The target is the DNA-binding protein HU, and the binder is a 90-residue minibinder.

Target sequence: MTKADIVNEITKNTGIDKVTVLATVEAFMDTVKASLSKDENVYLRGFGSFVVKKRAQKTARNISKNTTIIIPEHNIPAFKPAKTFTISVKK

Starting binder sequence: GIDLDDLVRAGITLMKMMGSKNEKEVKRVLDKAAKAAKKGDEKEVERIADKAVKEFRNKPDSVIFIKAISAGLIKANRANVALAAAKQHQ

Structure prediction before any mutation:
């Protein structure tokens, strides 16, 4: 399922034209990205959270070259589903 | 062009689909922002959004939609203005 498929489903359900729905979806996505870039999580009750995870600095050794590589501390975006985010599959 | 009132309606629909329950209050704010956006008053849109973010700081799901749709209103109005300008030269 693509972004275009999501837009089409919303258009079908609302009657709002596709260009307007696309603009809405893109504004939401861009805002989530902007928030995470500022180290601000996004909380959607009943759905889940978009969070920033910190990855600690690590050292690694290249045994064949006997050198040490430092992997610096960095941030990774993640999605954490809410406890109530359940999927029911009916037969 | 994009109908800015429909953009608010689409945003409220998305908010409801994602499980938020404060959509009536958020819609009231965004209808005001849409009015300002139609006039091209981007500073007023930002002022309305900033005030609402402070008001709803205990409802973070409302905050993200206020920010998202307010930014979307500004961008959509800029596109509408550009399109109208292009049609005037036909």
């Amino acid at each position: 399922m693509t972004k275009a498929d999501i837009v089409n489903e919303i258009t079908k359900n609302t009657g709002i034209d596709k260009v307007t729905v696309l603009a809405t979806v893109e504004a939401f996505m861009d805002t989530v990205k902007a928030s995470l870039s500022k180290d601000e999580n996004v909380y959607l009750r009943g759905f889940g959270s978009f969070v920033v995870k910190k990855r600690a600095q690590k050292t690694a050794r290249n045994i064949s070259k006997n050198t040490t590589i430092i992997i610096p501390e960095h941030n990774i975006p993640a999605f954490k589903p809410a406890k109530t985010f359940t999927i029911s599959v009916k037969k | 062009g994009i109908d800015l009132d429909d953009l608010v309606r689409a945003g409220i629909t998305l908010m409801k689909m994602m499980g938020s329950k404060n959509e009536k209050e958020v819609k009231r704010v965004l209808d005001k922002a849409a009015k300002a956006a139609k006039k091209g008053d981007e500073k007023e849109v930002e002022r309305i959004a900033d005030k609402a973010v402070k008001e709803f700081r205990n409802k973070p799901d409302s905050v993200i939609f206020i920010k998202a749709i307010s930014a979307g209103l500004i961008k959509a109005n800029r596109a509408n203005v550009a399109l109208a300008a292009a049609k005037q030269h036909q």

All structures and binding outcomes here are computational estimates derived from predicted interfaces; none has been measured.

Trial 1 takes the starting design as the parent sequence and tests Pro60 to Tyr. Pro60 sits in binder helix 4, where it packs against target Tyr43. The edit likely leaves complex formation unaffected, according to the prediction, and the parent sequence stands. Tyr60 still packs on Tyr43, so a larger aromatic side chain keeps the same single neighbor. That unchanged contact may be why the extra size brings no predicted gain.

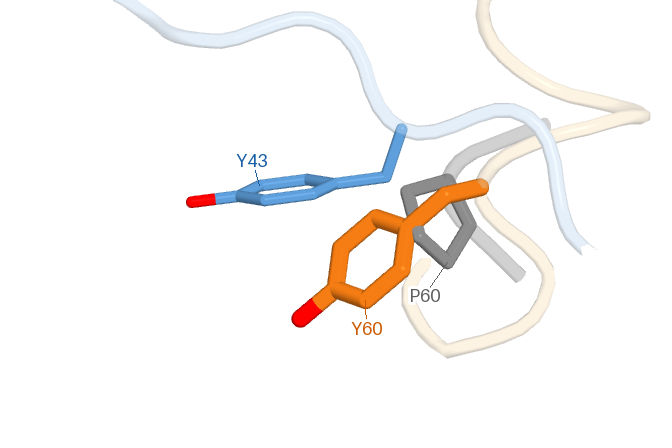
Close-up of the Pro60 to Tyr edit, with the old side chain in gray, the new one in orange and target residue Tyr43 in blue. The close-ups each come from a single predicted structure, whose polar contacts are dashed; a bond that most other predictions lack is treated as absent in the text.

Trial 2 tests Ala68 to Glu, also in helix 4. Ala68 is a small residue packed against Phe28 and Thr31 of the target. For the Glu68 variant, the predicted binding affinity declines by a large margin, and the edit is dropped. Glu68 is modelled against Ala27, Phe28 and Thr31, so contact is not lost. The likely problem is its character: a bulkier, negatively charged side chain now lies against the nonpolar Ala27 and Phe28, with no positive partner among its contacts.

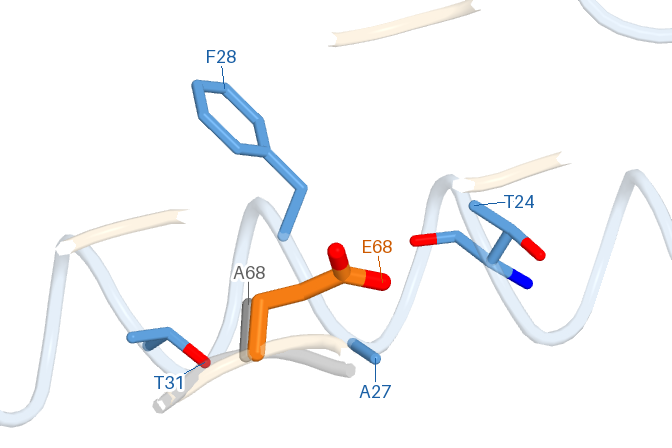
Close-up of the Ala68 to Glu edit, with target residues Thr24, Ala27, Phe28 and Thr31 drawn.

Trial 3 moves one residue along helix 4 and tests Ile69 to Arg. In the parent sequence, Ile69 makes only marginal contact with target Thr24. Ile69 to Arg, applied to this binder, is predicted to yield a much looser binder of the target, and the parent sequence is kept. The model does not place Arg69 reliably, so no new contact can be read from it. A plausible reason is that a long, charged side chain is poorly suited to a site formerly held by a nonpolar one, but the contacts alone do not account for so large a loss.

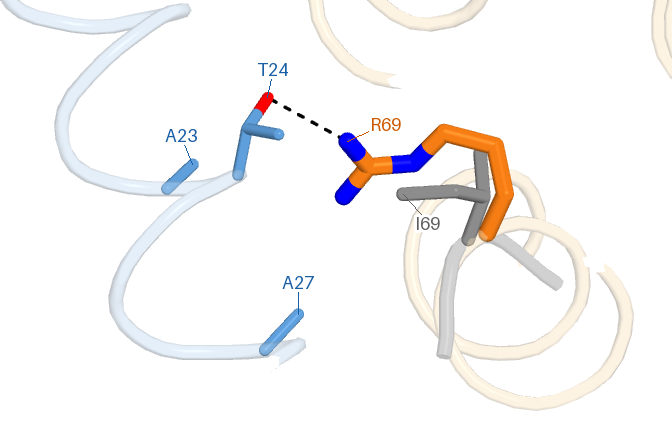
Close-up of the Ile69 to Arg edit, with target residues Ala23, Thr24 and Ala27 drawn.

Trial 4 turns to helix 1 and tests Met18 to Phe. Met18 packs into a nonpolar group on the target made up of Phe28, Leu44 and Phe47. Against the target, the Phe18 form is predicted to perform on a par with the parent sequence, which remains in place. Phe18 touches the same three residues. One nonpolar side chain replaces another here, which probably explains the similar result.

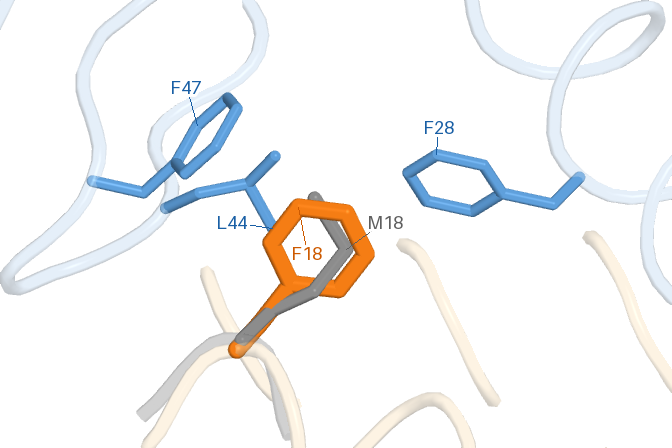
Close-up of the Met18 to Phe edit, with target residues Phe28, Leu44 and Phe47 drawn.

Trial 5 tests Ala10 to Ser in helix 1. Ala10 packs on target Thr24. Following Ala10 to Ser, the binder is expected to bind the target as strongly as before, and the edit is not carried forward. Ser10 packs on Val21 and Thr24 and forms a hydrogen bond to Thr24, while the neighboring binder residue Leu7 gains contacts with Thr20, Ala23 and Thr24. These additions look favorable, yet they bring no predicted advantage, and the contacts do not show why.

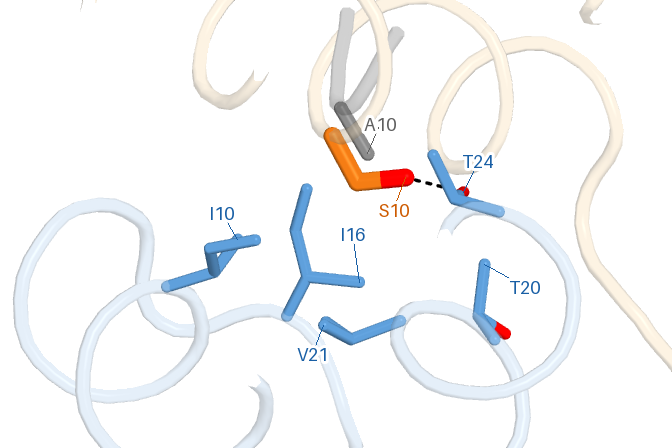
Close-up of the Ala10 to Ser edit, with target residues Ile10, Ile16, Thr20, Val21 and Thr24 drawn.

Trial 6 returns to position 18 with Met18 to Leu. As before, the methionine it replaces packs on target Phe28, Leu44 and Phe47. Per the model, the edit probably leaves recognition of the target intact, and Met18 is retained. Leu18 keeps Phe28 and Phe47 but no longer packs on Leu44, and binder Pro60 loses its contact with Tyr43. The nonpolar character preserved at position 18 may be enough to offset these small losses.

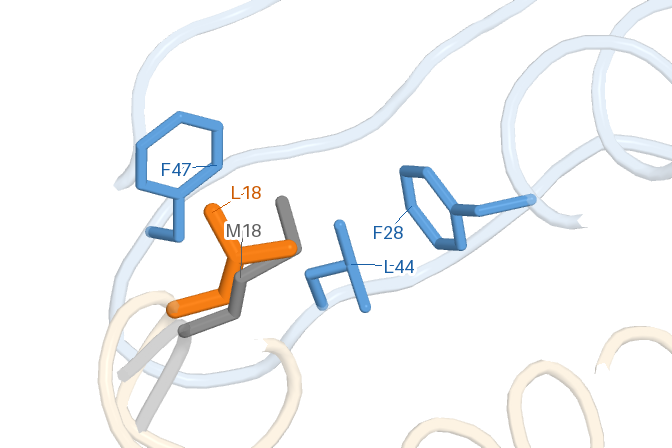
Close-up of the Met18 to Leu edit, with target residues Phe28, Leu44 and Phe47 drawn.

Trial 7 tests Leu7 to Met in helix 1. Leu7 lies at the margin of the interface, in slight contact with target Thr20 and Thr24. The edit likely leaves complex formation unaffected in the model, and the parent sequence is unchanged. Met7 packs more fully, on Ala23 and Thr24. Since both side chains are nonpolar and similar in size, the swap probably changes too little to matter.

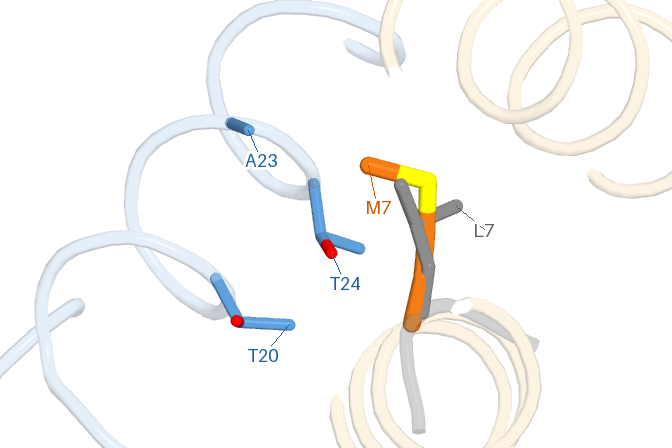
Close-up of the Leu7 to Met edit, with target residues Thr20, Ala23 and Thr24 drawn.

Trial 8 tests Ile64 to Phe in helix 4. Ile64 packs on target Thr31 and Val42. For the Phe64 variant, the predicted binding affinity holds steady, so Ile64 stays. The larger ring reaches Phe28, Thr31, Val32, Val42 and Leu44. Elsewhere, binder Lys75 forms a salt bridge with target Asp30, while binder Phe65 gives up its packing on Leu44. That loss may offset part of the gain, though the contacts do not settle the matter.

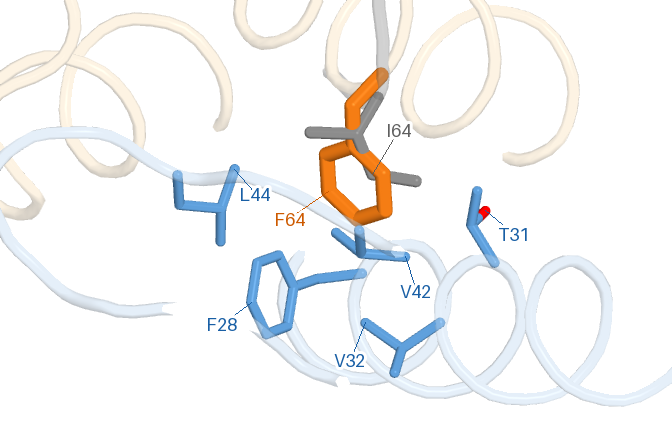
Close-up of the Ile64 to Phe edit, with target residues Phe28, Thr31, Val32, Val42 and Leu44 drawn.

Trial 9 tests Thr13 to Tyr in helix 1. Thr13 packs on a single target residue, Thr14. Thr13 to Tyr, applied to this binder, is predicted to yield a tighter binder of the target, and Tyr13 becomes part of the parent sequence. Tyr13 packs on Ile10, Asn13 and Thr14 and forms a hydrogen bond to Asn13. Binder Leu14 also shifts its packing from Phe28 to Val25. The likely benefit is that tyrosine offers both an aromatic surface for packing and a hydroxyl group suited to a polar neighbor.

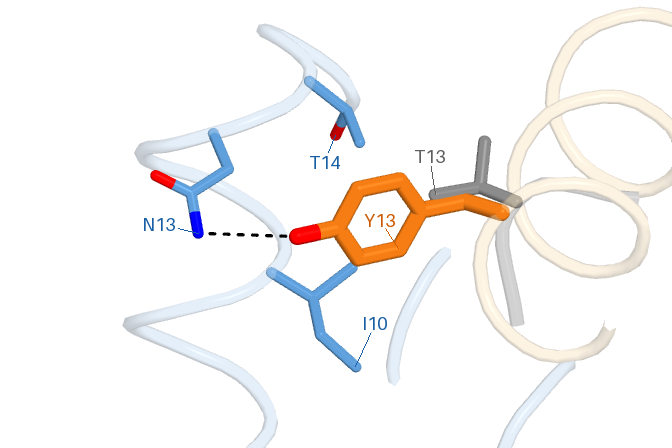
Close-up of the Thr13 to Tyr edit, with target residues Ile10, Asn13 and Thr14 drawn.

Trial 10, on the parent sequence that now carries Tyr13, tests Asn58 to Arg. Asn58 is in a loop and only grazes target Arg45. Against the target, the Arg58 form is predicted to perform on a par with the parent sequence, and the edit is set aside. Arg58 holds no steady contact with the target. Its positive charge would not be expected to favor closeness to Arg45, and the original contact was slight to begin with.

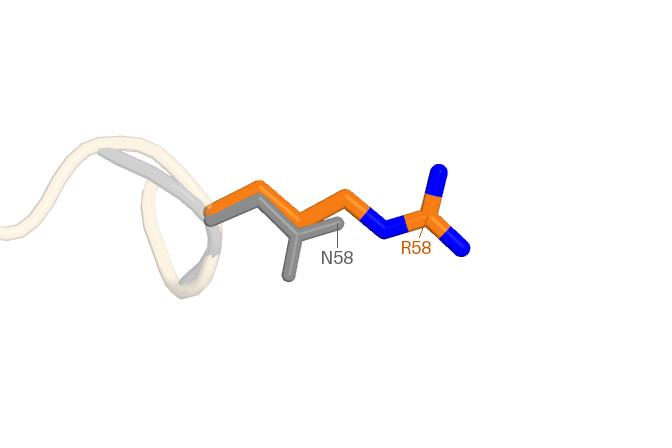
Close-up of the Asn58 to Arg edit, with no target residue close enough to be drawn.

Trial 11 revisits position 60 with Pro60 to Ile. Pro60 again packs on target Tyr43. Following this edit, the binder is predicted to bind the target as strongly as before, and proline is kept. Ile60 packs on Tyr43 as well. As with tyrosine at this position, the one contact survives without being extended, which probably explains the even result.

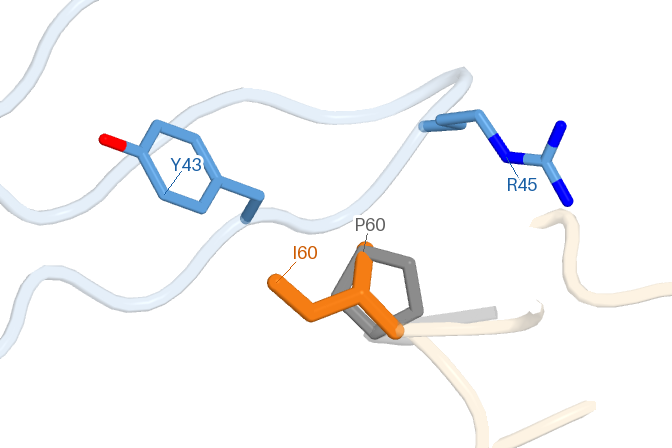
Close-up of the Pro60 to Ile edit, with target residues Tyr43 and Arg45 drawn.

Trial 12 repeats Leu7 to Met, this time with Tyr13 present. Leu7 lightly touches target Thr20, Ala23 and Thr24. Per the model, the edit probably leaves recognition of the target intact, and Leu7 remains. Met7 packs on Ala23 and Thr24, and a salt bridge appears between binder Asp61 and target Arg45. The exchange at position 7 is again between similar nonpolar side chains, and the added salt bridge brings no predicted improvement.

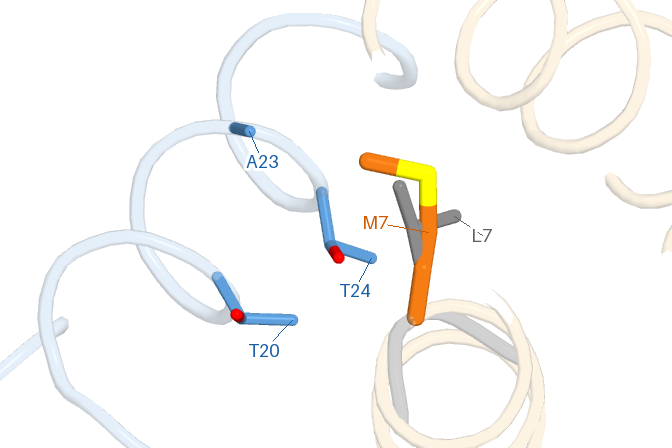
Close-up of the Leu7 to Met edit in the Tyr13 background, with target residues Thr20, Ala23 and Thr24 drawn.

Trial 13 tests Asp6 to Thr in helix 1. Asp6 packs on target Ile16 but also lies near Asp17, which carries the same negative charge. The edit likely leaves complex formation unaffected, by the model's estimate, and Asp6 is kept. Thr6 packs on Ile16 and Thr20, and the like-charge pairing is gone. At the same time, Tyr13 loses its packing and hydrogen bond with Asn13, and Ala68 loses Phe28. Relief at one site may be balanced by these losses at others.

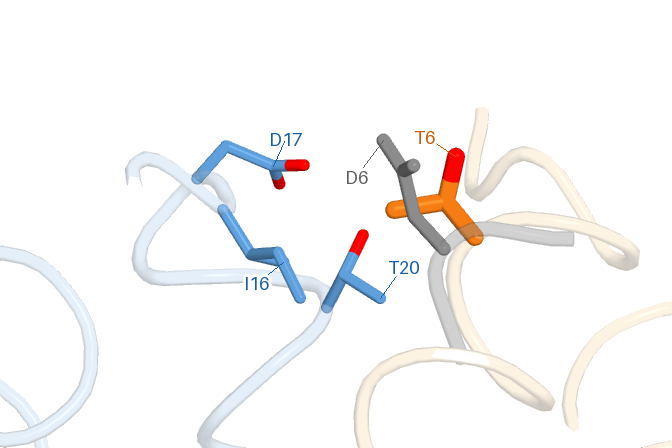
Close-up of the Asp6 to Thr edit, with target residues Ile16, Asp17 and Thr20 drawn.

Trial 14 tests Ile64 to Phe again, now alongside Tyr13. Ile64 still packs on target Thr31 and Val42. For this Phe64 variant, the predicted binding affinity improves, and Phe64 joins Tyr13 in the parent sequence. Phe64 packs on Phe28, Thr31, Val32, Val42 and Leu44, and Lys75 forms a salt bridge with Asp30. In exchange, Leu14 loses Val25, Phe65 loses Leu44 and Ala68 loses Phe28. The broader nonpolar contact probably helps, but much the same contacts formed in the Thr13 background without a predicted gain, so the benefit seems to depend on context.

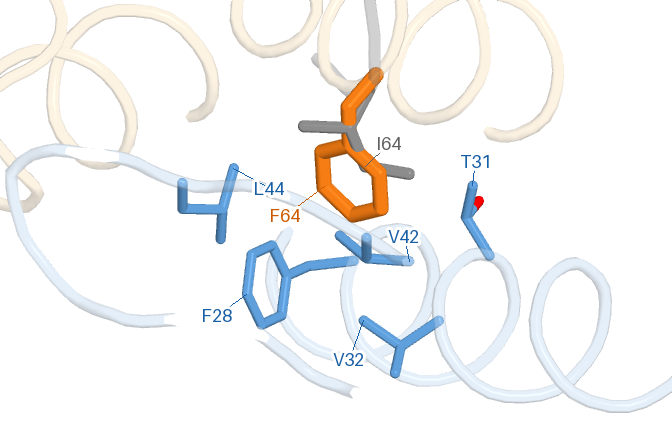
Close-up of the Ile64 to Phe edit in the Tyr13 background, with target residues Phe28, Thr31, Val32, Val42 and Leu44 drawn.

Trial 15 tests Asp5 to Asn in helix 1. Asp5 has no steady contact with the target. Asp5 to Asn, applied to this binder, is predicted to yield a binder equivalent to the parent sequence, and Asp5 stays. Asn5 makes no steady contact either. Removing a negative charge away from the interface probably has little to act on.

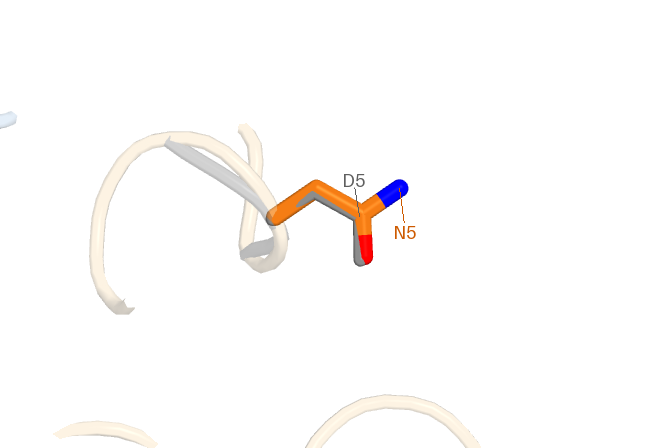
Close-up of the Asp5 to Asn edit, with no target residue close enough to be drawn.

Trial 16 tests Phe64 to Trp. Phe64 packs on target Phe28, Thr31, Val32, Val42 and Leu44. Against the target, the Trp64 form is predicted to perform worse than the parent sequence, and Phe64 is retained. Trp64 packs on the same five residues, so the listed contacts do not explain the drop. The larger ring system may simply fit less well in the space that phenylalanine fills.

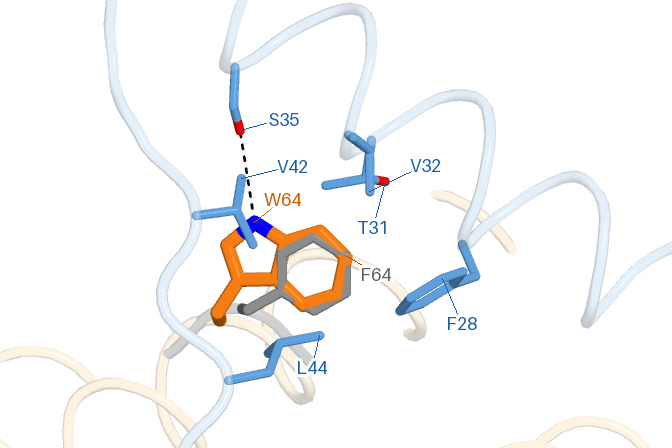
Close-up of the Phe64 to Trp edit, with target residues Phe28, Thr31, Val32, Ser35, Val42 and Leu44 drawn.

Trial 17 tests Leu7 to Met with both Tyr13 and Phe64 in place. Leu7 remains in light contact with target Thr20, Ala23 and Thr24. Following this edit, the binder is predicted to bind the target as strongly as before, and Leu7 is kept. Met7 packs on Ala23 and Thr24, as it does in the earlier backgrounds. Similar size and polarity again offer the simplest explanation.

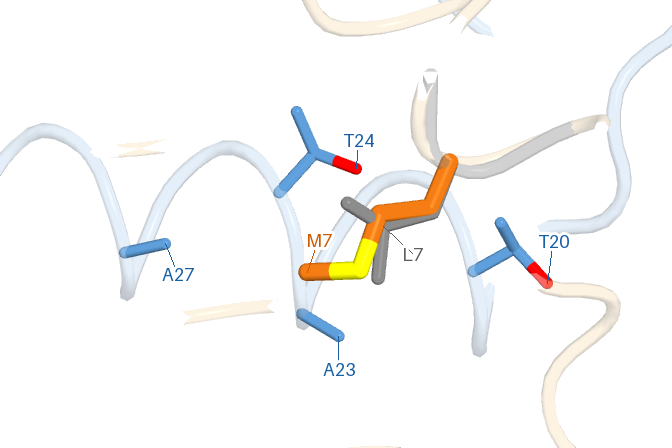
Close-up of the Leu7 to Met edit in the Tyr13 and Phe64 background, with target residues Thr20, Ala23, Thr24 and Ala27 drawn.

The best design overall carries two edits, Thr13 to Tyr and Ile64 to Phe, and is predicted to bind better than the starting design.

Final binder sequence: GIDLDDLVRAGIYLMKMMGSKNEKEVKRVLDKAAKAAKKGDEKEVERIADKAVKEFRNKPDSVFFIKAISAGLIKANRANVALAAAKQHQ

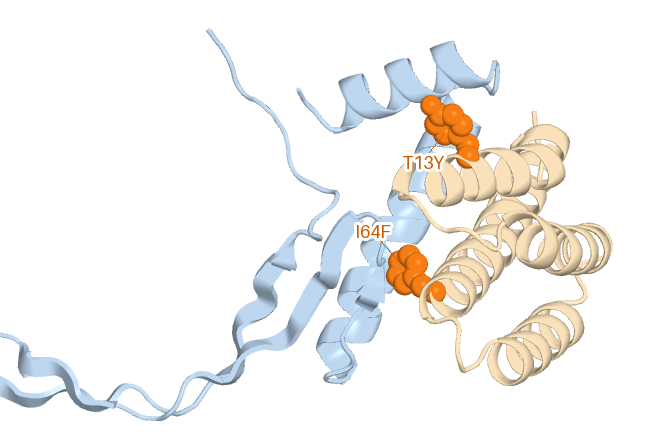
The whole final complex, with the target in pale blue, the binder in pale orange and the side chains that differ from the start shown as orange spheres.

Taken together, the predictions favor a binder that presents two helices to HU, with nonpolar side chains against the target's nonpolar patches and polar groups where a partner is available. Position 13 favors tyrosine over threonine, beside Ile10, Asn13 and Thr14. Position 64 favors phenylalanine once Tyr13 is present; tryptophan is predicted to be worse there, so more bulk is not always better. Position 18 accepts methionine, phenylalanine or leucine against Phe28 and Phe47, which suggests that nonpolar character matters more than exact shape.

Other positions are more permissive. Proline, tyrosine and isoleucine are predicted to be equivalent at position 60, as are leucine and methionine at position 7, alanine and serine at position 10, and aspartate and threonine at position 6. Edits at positions 5 and 58, which have little or no contact with the target, also change little. The clearest warning concerns helix 4 at positions 68 and 69, where the predictions favor keeping alanine and isoleucine and avoiding the charged replacements tried, glutamate and arginine respectively. New contacts are not a sufficient guide by themselves, since several edits gain them without any predicted benefit.